A nanobody against a FeoA-like domain

A proline in a loop of the target, just ahead of a strand that begins with glycine, lay at the heart of the site where this nanobody was modelled. The target was a protein containing the FeoA-like domain associated with ferrous iron transport. Every structure and outcome described here was computed, and none was tested at the bench.

Target sequence: MLSRSSDAVPLPLTDPSRPVVCVKVVAGHRLRQRLADLGIVPGTELNVVRPHAPGGPLVVEVRGSRLALGQGMAHGILVVPADTDGS

Starting nanobody: QVQLVESGGGLVQAEGSLRLSCLVSGDDLSESVLGWYRQAPGKQREFVARISVFGEAKYADSVRGRFTISKDNSKKTLYLQMGSLQPEDTAVYYCRLLSERHYWGQGTQVTVSS

Numbering is sequential along each chain and follows no antibody scheme. At the start, the nanobody's CDR1 and CDR2 met the target around that proline, Pro42, and Gly43, with CDR2 forming salt bridges to target Glu45 and Arg63. CDR3 reached across to target Lys24. Every swap was in the nanobody, and each mutant was built on and compared with the current lead, initially the starting design.

The first mutant, Glu56Gln/Arg96Lys, ranked about level with the start. In CDR2, Glu56's salt bridge to target Arg63 became a hydrogen bond from glutamine. In CDR3, Arg96 had no steady partner, and lysine only grazed target Thr84 and Asp85. A neutral polar group seemed adequate at 56.

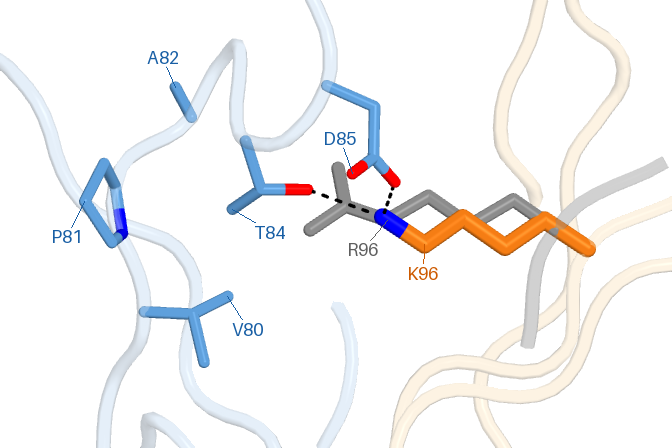
Arg96Lys near target Val80, Pro81, Ala82, Thr84 and Asp85, with the old side chain gray, the new one orange and target residues blue. The close-ups each come from a single predicted structure, whose polar contacts are dashed; only those that persist from model to model count as bonds in the text.

Arg50Lys was predicted to impair binding. Arg50, in CDR2, had lain against target Val21 while forming a salt bridge with Glu45, and with lysine the complex could not be placed reliably. Since the charge was retained, arginine's reach or its broad, flat guanidinium group probably mattered.

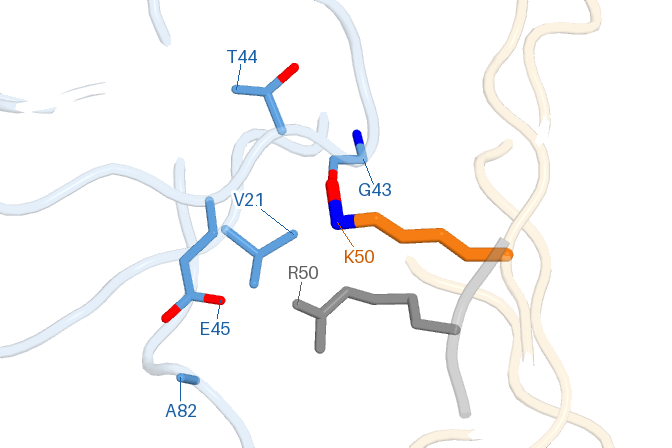
Arg50Lys with target Val21, Gly43, Thr44, Glu45 and Ala82.

Arg50Tyr/His102Ile came out behind in the prediction and gave no trustworthy arrangement. Tyrosine could not replace the salt bridge to target Glu45, whereas His102 in CDR3 had merely brushed target Ser6. That made position 50 the likelier culprit.

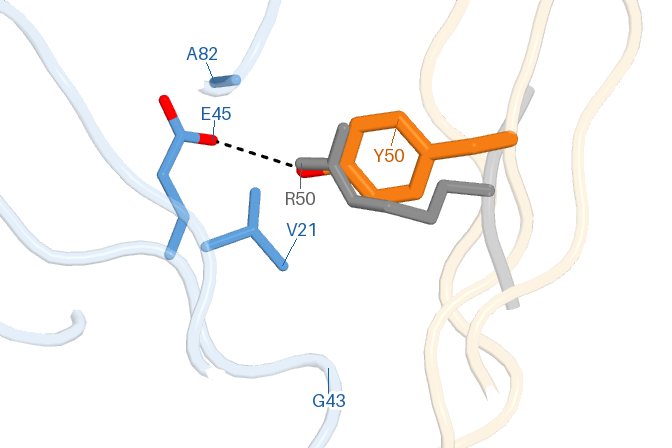
Arg50Tyr with target Val21, Gly43, Glu45 and Ala82.

Val33Ile/Phe54Tyr ranked worse, leaving the binding mode uncertain. Val33 in CDR1 had rested on target Pro42 and Gly43, and Phe54 in CDR2 on target Val41. Both replacements were a little larger, so crowding was possible, but neither could be singled out.

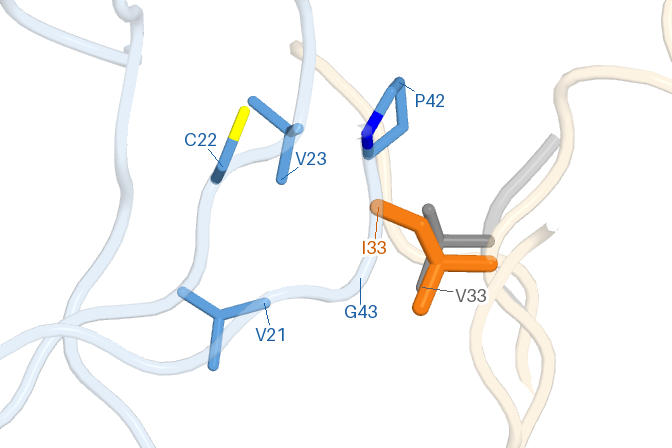
Val33Ile with target Val21, Cys22, Val23, Pro42 and Gly43.

Ser99Phe/Arg101Tyr was predicted to bind more weakly. These CDR3 residues had made only glancing contact, Ser99 with target Val23 and Val80, and Arg101 with target Ser6. With aromatic rings at both positions the model found no dependable fit, so the contacts offered no explanation.

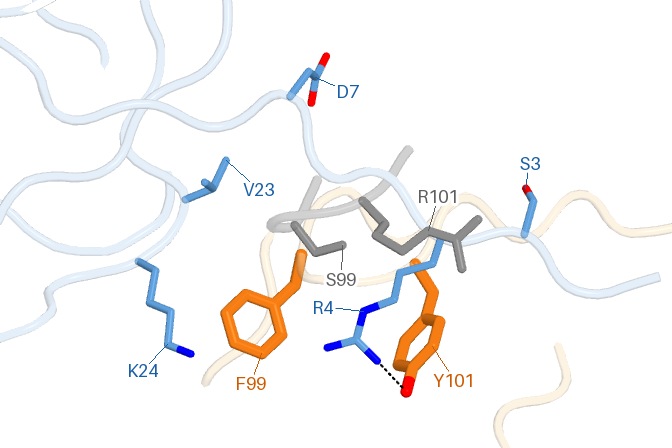
Ser99Phe/Arg101Tyr with target Ser3, Arg4, Asp7, Val23 and Lys24.

Glu56Asp left the ranking essentially unchanged. The shorter acid still formed the salt bridge with target Arg63, suggesting some latitude in side-chain length here.

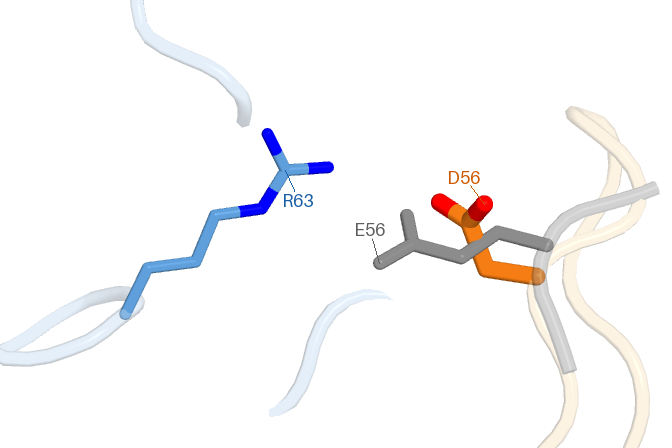
Glu56Asp with target Arg63.

Phe54His/Lys58Pro made little difference to the prediction. Histidine lay against target Val41 as phenylalanine had, while proline gave up the salt bridge from Lys58, in CDR2, to target Glu45. Unless the swaps offset each other, that bridge mattered less than Arg50's to the same glutamate.

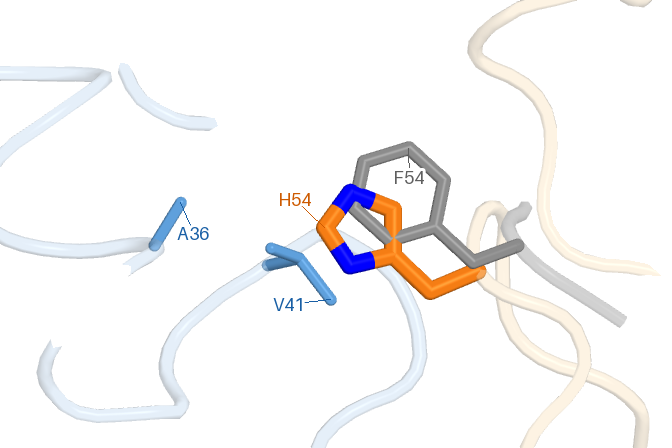
Phe54His with target Ala36 and Val41.

Glu100Tyr ranked about the same as the current lead. Glu100, in CDR3, had touched target Ala8 and Leu78 and formed a salt bridge with Lys24. Tyrosine instead rested on target Ser6, and the nanobody shifted, bringing its Arg101 against target Val80 and Pro81. The new contacts may have compensated for the old.

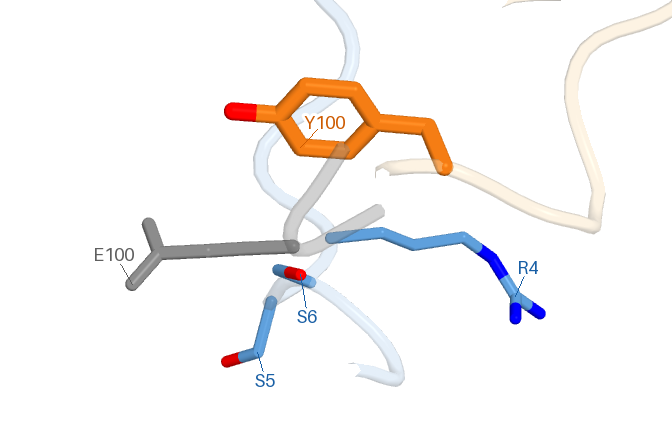
Glu100Tyr with target Arg4, Ser5 and Ser6, with the old binder superimposed on the new pose.

Val53Ile/Arg96Ile came out neither ahead nor behind. In CDR2, isoleucine kept Val53's backbone hydrogen bond and packing with target Pro42 and also reached Val41, while position 96 remained without a steady partner. The extra hydrophobic contact brought no evident benefit.

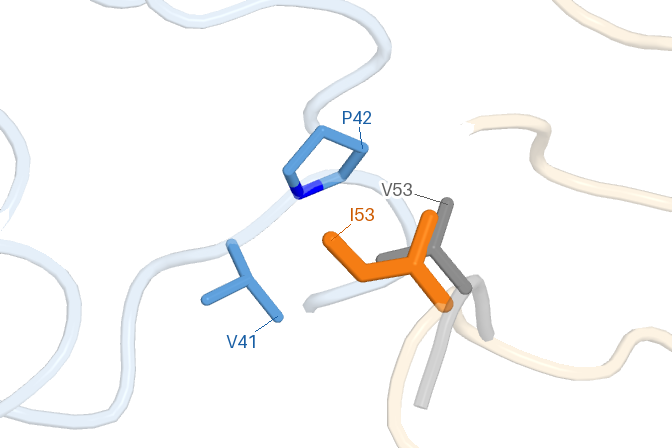
Val53Ile with target Val41 and Pro42.

With Arg101Val, predicted binding was about the same. A faint contact with target Ser6 gave way to an equally faint one with Arg4, and the nanobody's Glu100 gained a backbone hydrogen bond to target Ser6. The side chain at 101 appeared peripheral.

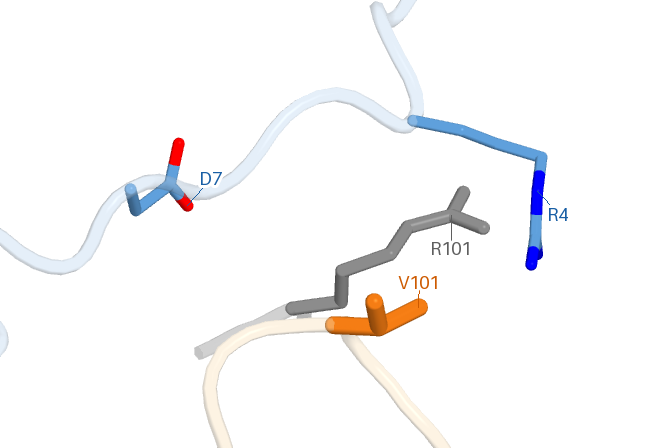
Arg101Val with target Arg4 and Asp7.

Phe54Asp was predicted to bind far more tightly and became the current lead. Aspartate kept the contact with target Val41 and added a salt bridge to Arg63, against which the nanobody's Glu56 now also packed. Glu100 lost touch with target Leu78. The gain most likely came from placing a carboxylate within reach of the arginine, a charge pairing that a phenyl ring could not offer.

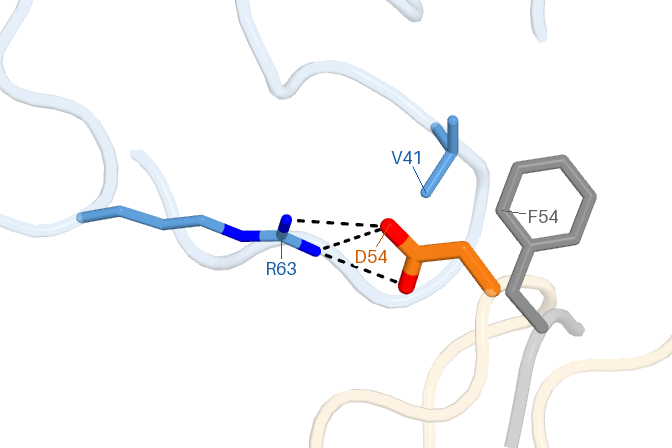
Phe54Asp with target Val41 and Arg63.

Val33Phe ranked worse than this new lead. The ring kept valine's contacts with target Pro42 and Gly43 and extended to Val21 and Val23, but the nanobody moved. Its Ser52 gained a hydrogen bond to target Arg63, while Arg50 came off target Val21. The bulk apparently displaced a better arrangement.

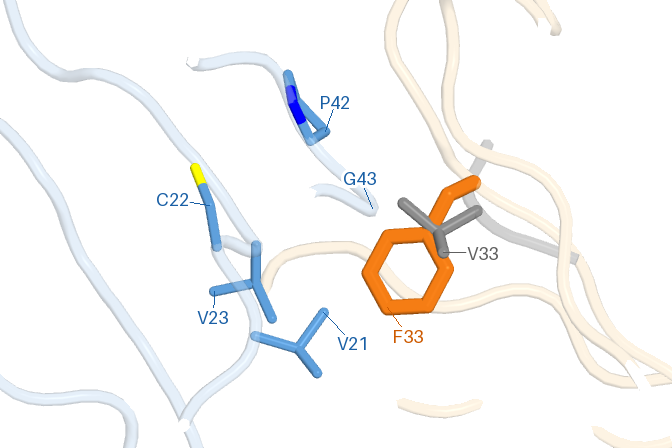
Val33Phe with target Val21, Cys22, Val23, Pro42 and Gly43.

Arg96His/Ser99Phe fell behind in the prediction. Arg96 had lightly touched target Asp85, and Ser99 target Val23 and Val80; neither replacement held a steady contact. Such small losses hardly explained the result, though Ser99Phe had now appeared in two poorer mutants.

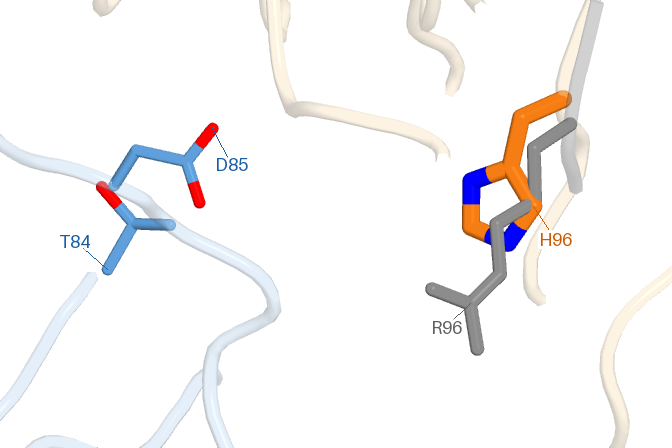
Arg96His with target Thr84 and Asp85.

Arg50His/Lys58Tyr ranked far worse, and no reliable complex emerged. It removed both residues that had formed salt bridges with target Glu45, along with arginine's packing against Val21. Leaving that glutamate without a positive partner was the probable cause.

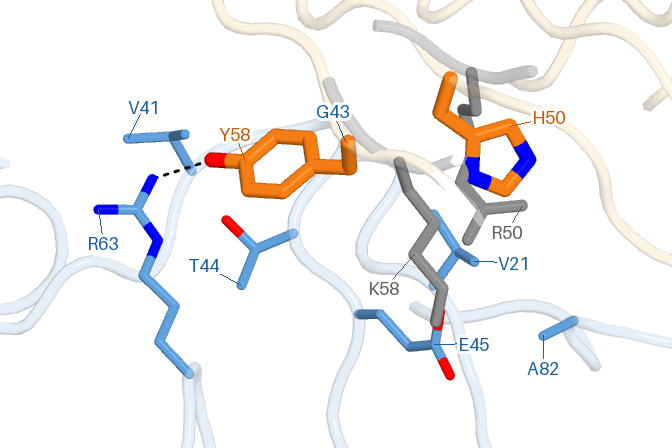
Arg50His/Lys58Tyr with target Val21, Val41, Gly43, Thr44, Glu45, Arg63 and Ala82.

Ser52Ala/Val53Thr came out ahead in the prediction, and both CDR2 swaps were carried forward. Alanine sat against target Gly43 as serine had. Threonine lost valine's contact with target Val41 but kept the packing and backbone hydrogen bond with Pro42, adding a further hydrogen bond to the proline's backbone. Either that bond or a less polar residue against the glycine could have helped; the swaps were not tested separately.

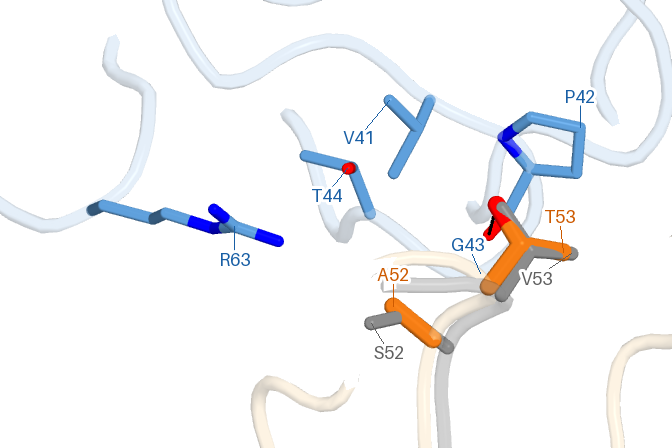
Ser52Ala/Val53Thr with target Val41, Pro42, Gly43, Thr44 and Arg63.

Val33Ala was predicted to improve binding and joined the current lead. Alanine only skimmed target Pro42 and Gly43, where valine had pressed against them. The nanobody's Glu100 regained target Leu78, while Thr53 lost its additional hydrogen bond. Given the poorer mutants containing isoleucine or phenylalanine here, a smaller residue plausibly let the surfaces settle together more comfortably.

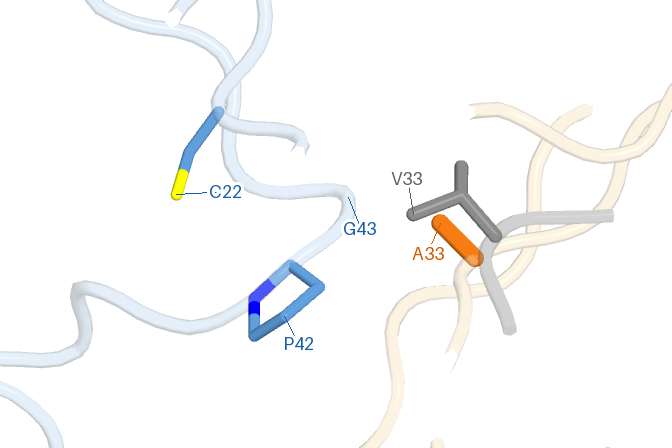
Val33Ala with target Cys22, Pro42 and Gly43.

Ser99Asp ranked worse. Aspartate pressed against target Val23, which serine had only grazed, and the neighbouring Glu100 lost both its salt bridge to target Lys24 and its contact with Leu78. A charge against a hydrophobic strand residue was probably unfavorable, and, taken with the phenylalanine mutants, the result suggested a poor tolerance for larger side chains.

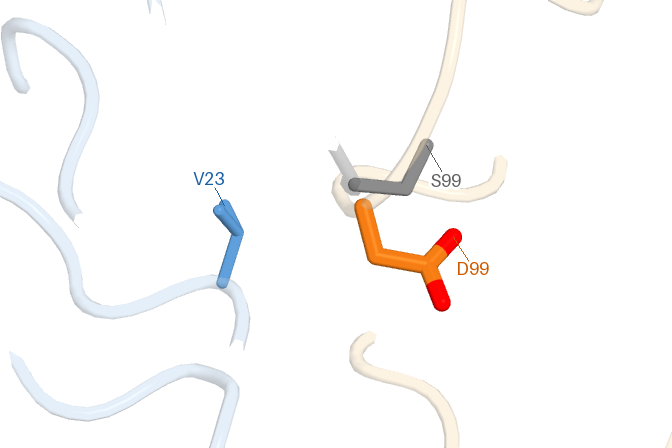
Ser99Asp with target Val23.

Glu100Ile ranked level with the current lead. Isoleucine still lay against target Lys24 but gave up the salt bridge, the Leu78 contact and the backbone hydrogen bond to Ser6, while the nanobody's Trp104 met target Asp85. As with tyrosine, the charge at 100 seemed dispensable.

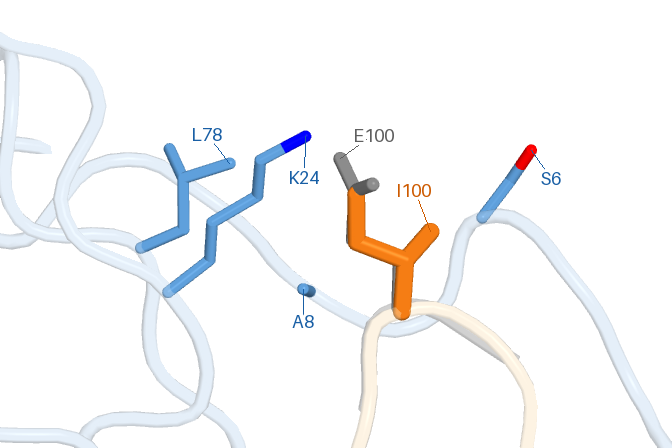
Glu100Ile with target Ser6, Ala8, Lys24 and Leu78.

Leu98Met had no clear effect on predicted binding. In CDR3, methionine settled onto target Val21 and Val23, which leucine had scarcely reached. The nanobody's Glu100 and His102 gained backbone-to-backbone hydrogen bonds with target Ser6 and Arg4, and its Tyr103 met target Ser3. Why these additions brought no gain was unclear.

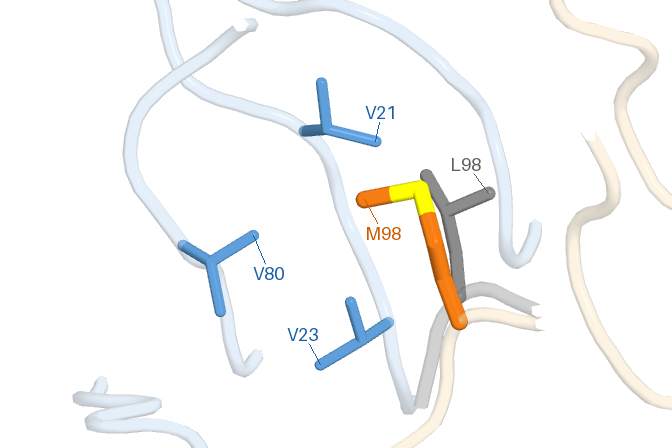
Leu98Met with target Val21, Val23 and Val80.

The best design overall was therefore Val33Ala/Ser52Ala/Val53Thr/Phe54Asp, which ranked far better than the start and had a confidently predicted interface. Beyond the CDR2 core, its framework Tyr37 formed a hydrogen bond, and its Arg96 a salt bridge, with target Asp83. His102 hydrogen-bonded to the backbone of target Ser5, although Arg101 sat close to the like charge of target Arg4.

Final nanobody: QVQLVESGGGLVQAEGSLRLSCLVSGDDLSESALGWYRQAPGKQREFVARIATDGEAKYADSVRGRFTISKDNSKKTLYLQMGSLQPEDTAVYYCRLLSERHYWGQGTQVTVSS

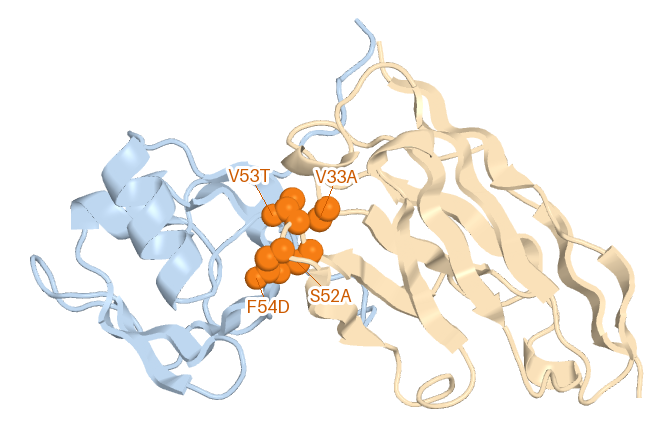
The whole final complex, with the target pale blue, the nanobody pale orange and side chains that differ from the start as orange spheres.

For this target, the predictions favor an interface carried by CDR2. They favor arginine at binder position 50, spanning target Val21 and Glu45, and above all the move to aspartate at 54, facing target Val41 and Arg63. Between them, binder position 53 holds a backbone hydrogen bond to target Pro42, with alanine at 52 and threonine at 53 favored as a pair. Binder position 33 does best with a small side chain beside target Pro42 and Gly43, and 99 is best left as serine. Binder position 56 accepted either acid or glutamine in the starting design, and 58, 98, 100 and 101 appear more forgiving. The predictions argue against replacing Arg50, even with lysine, adding bulk at 33, or putting a large or acidic residue at 99, and they give no reason to pursue extra contact for its own sake.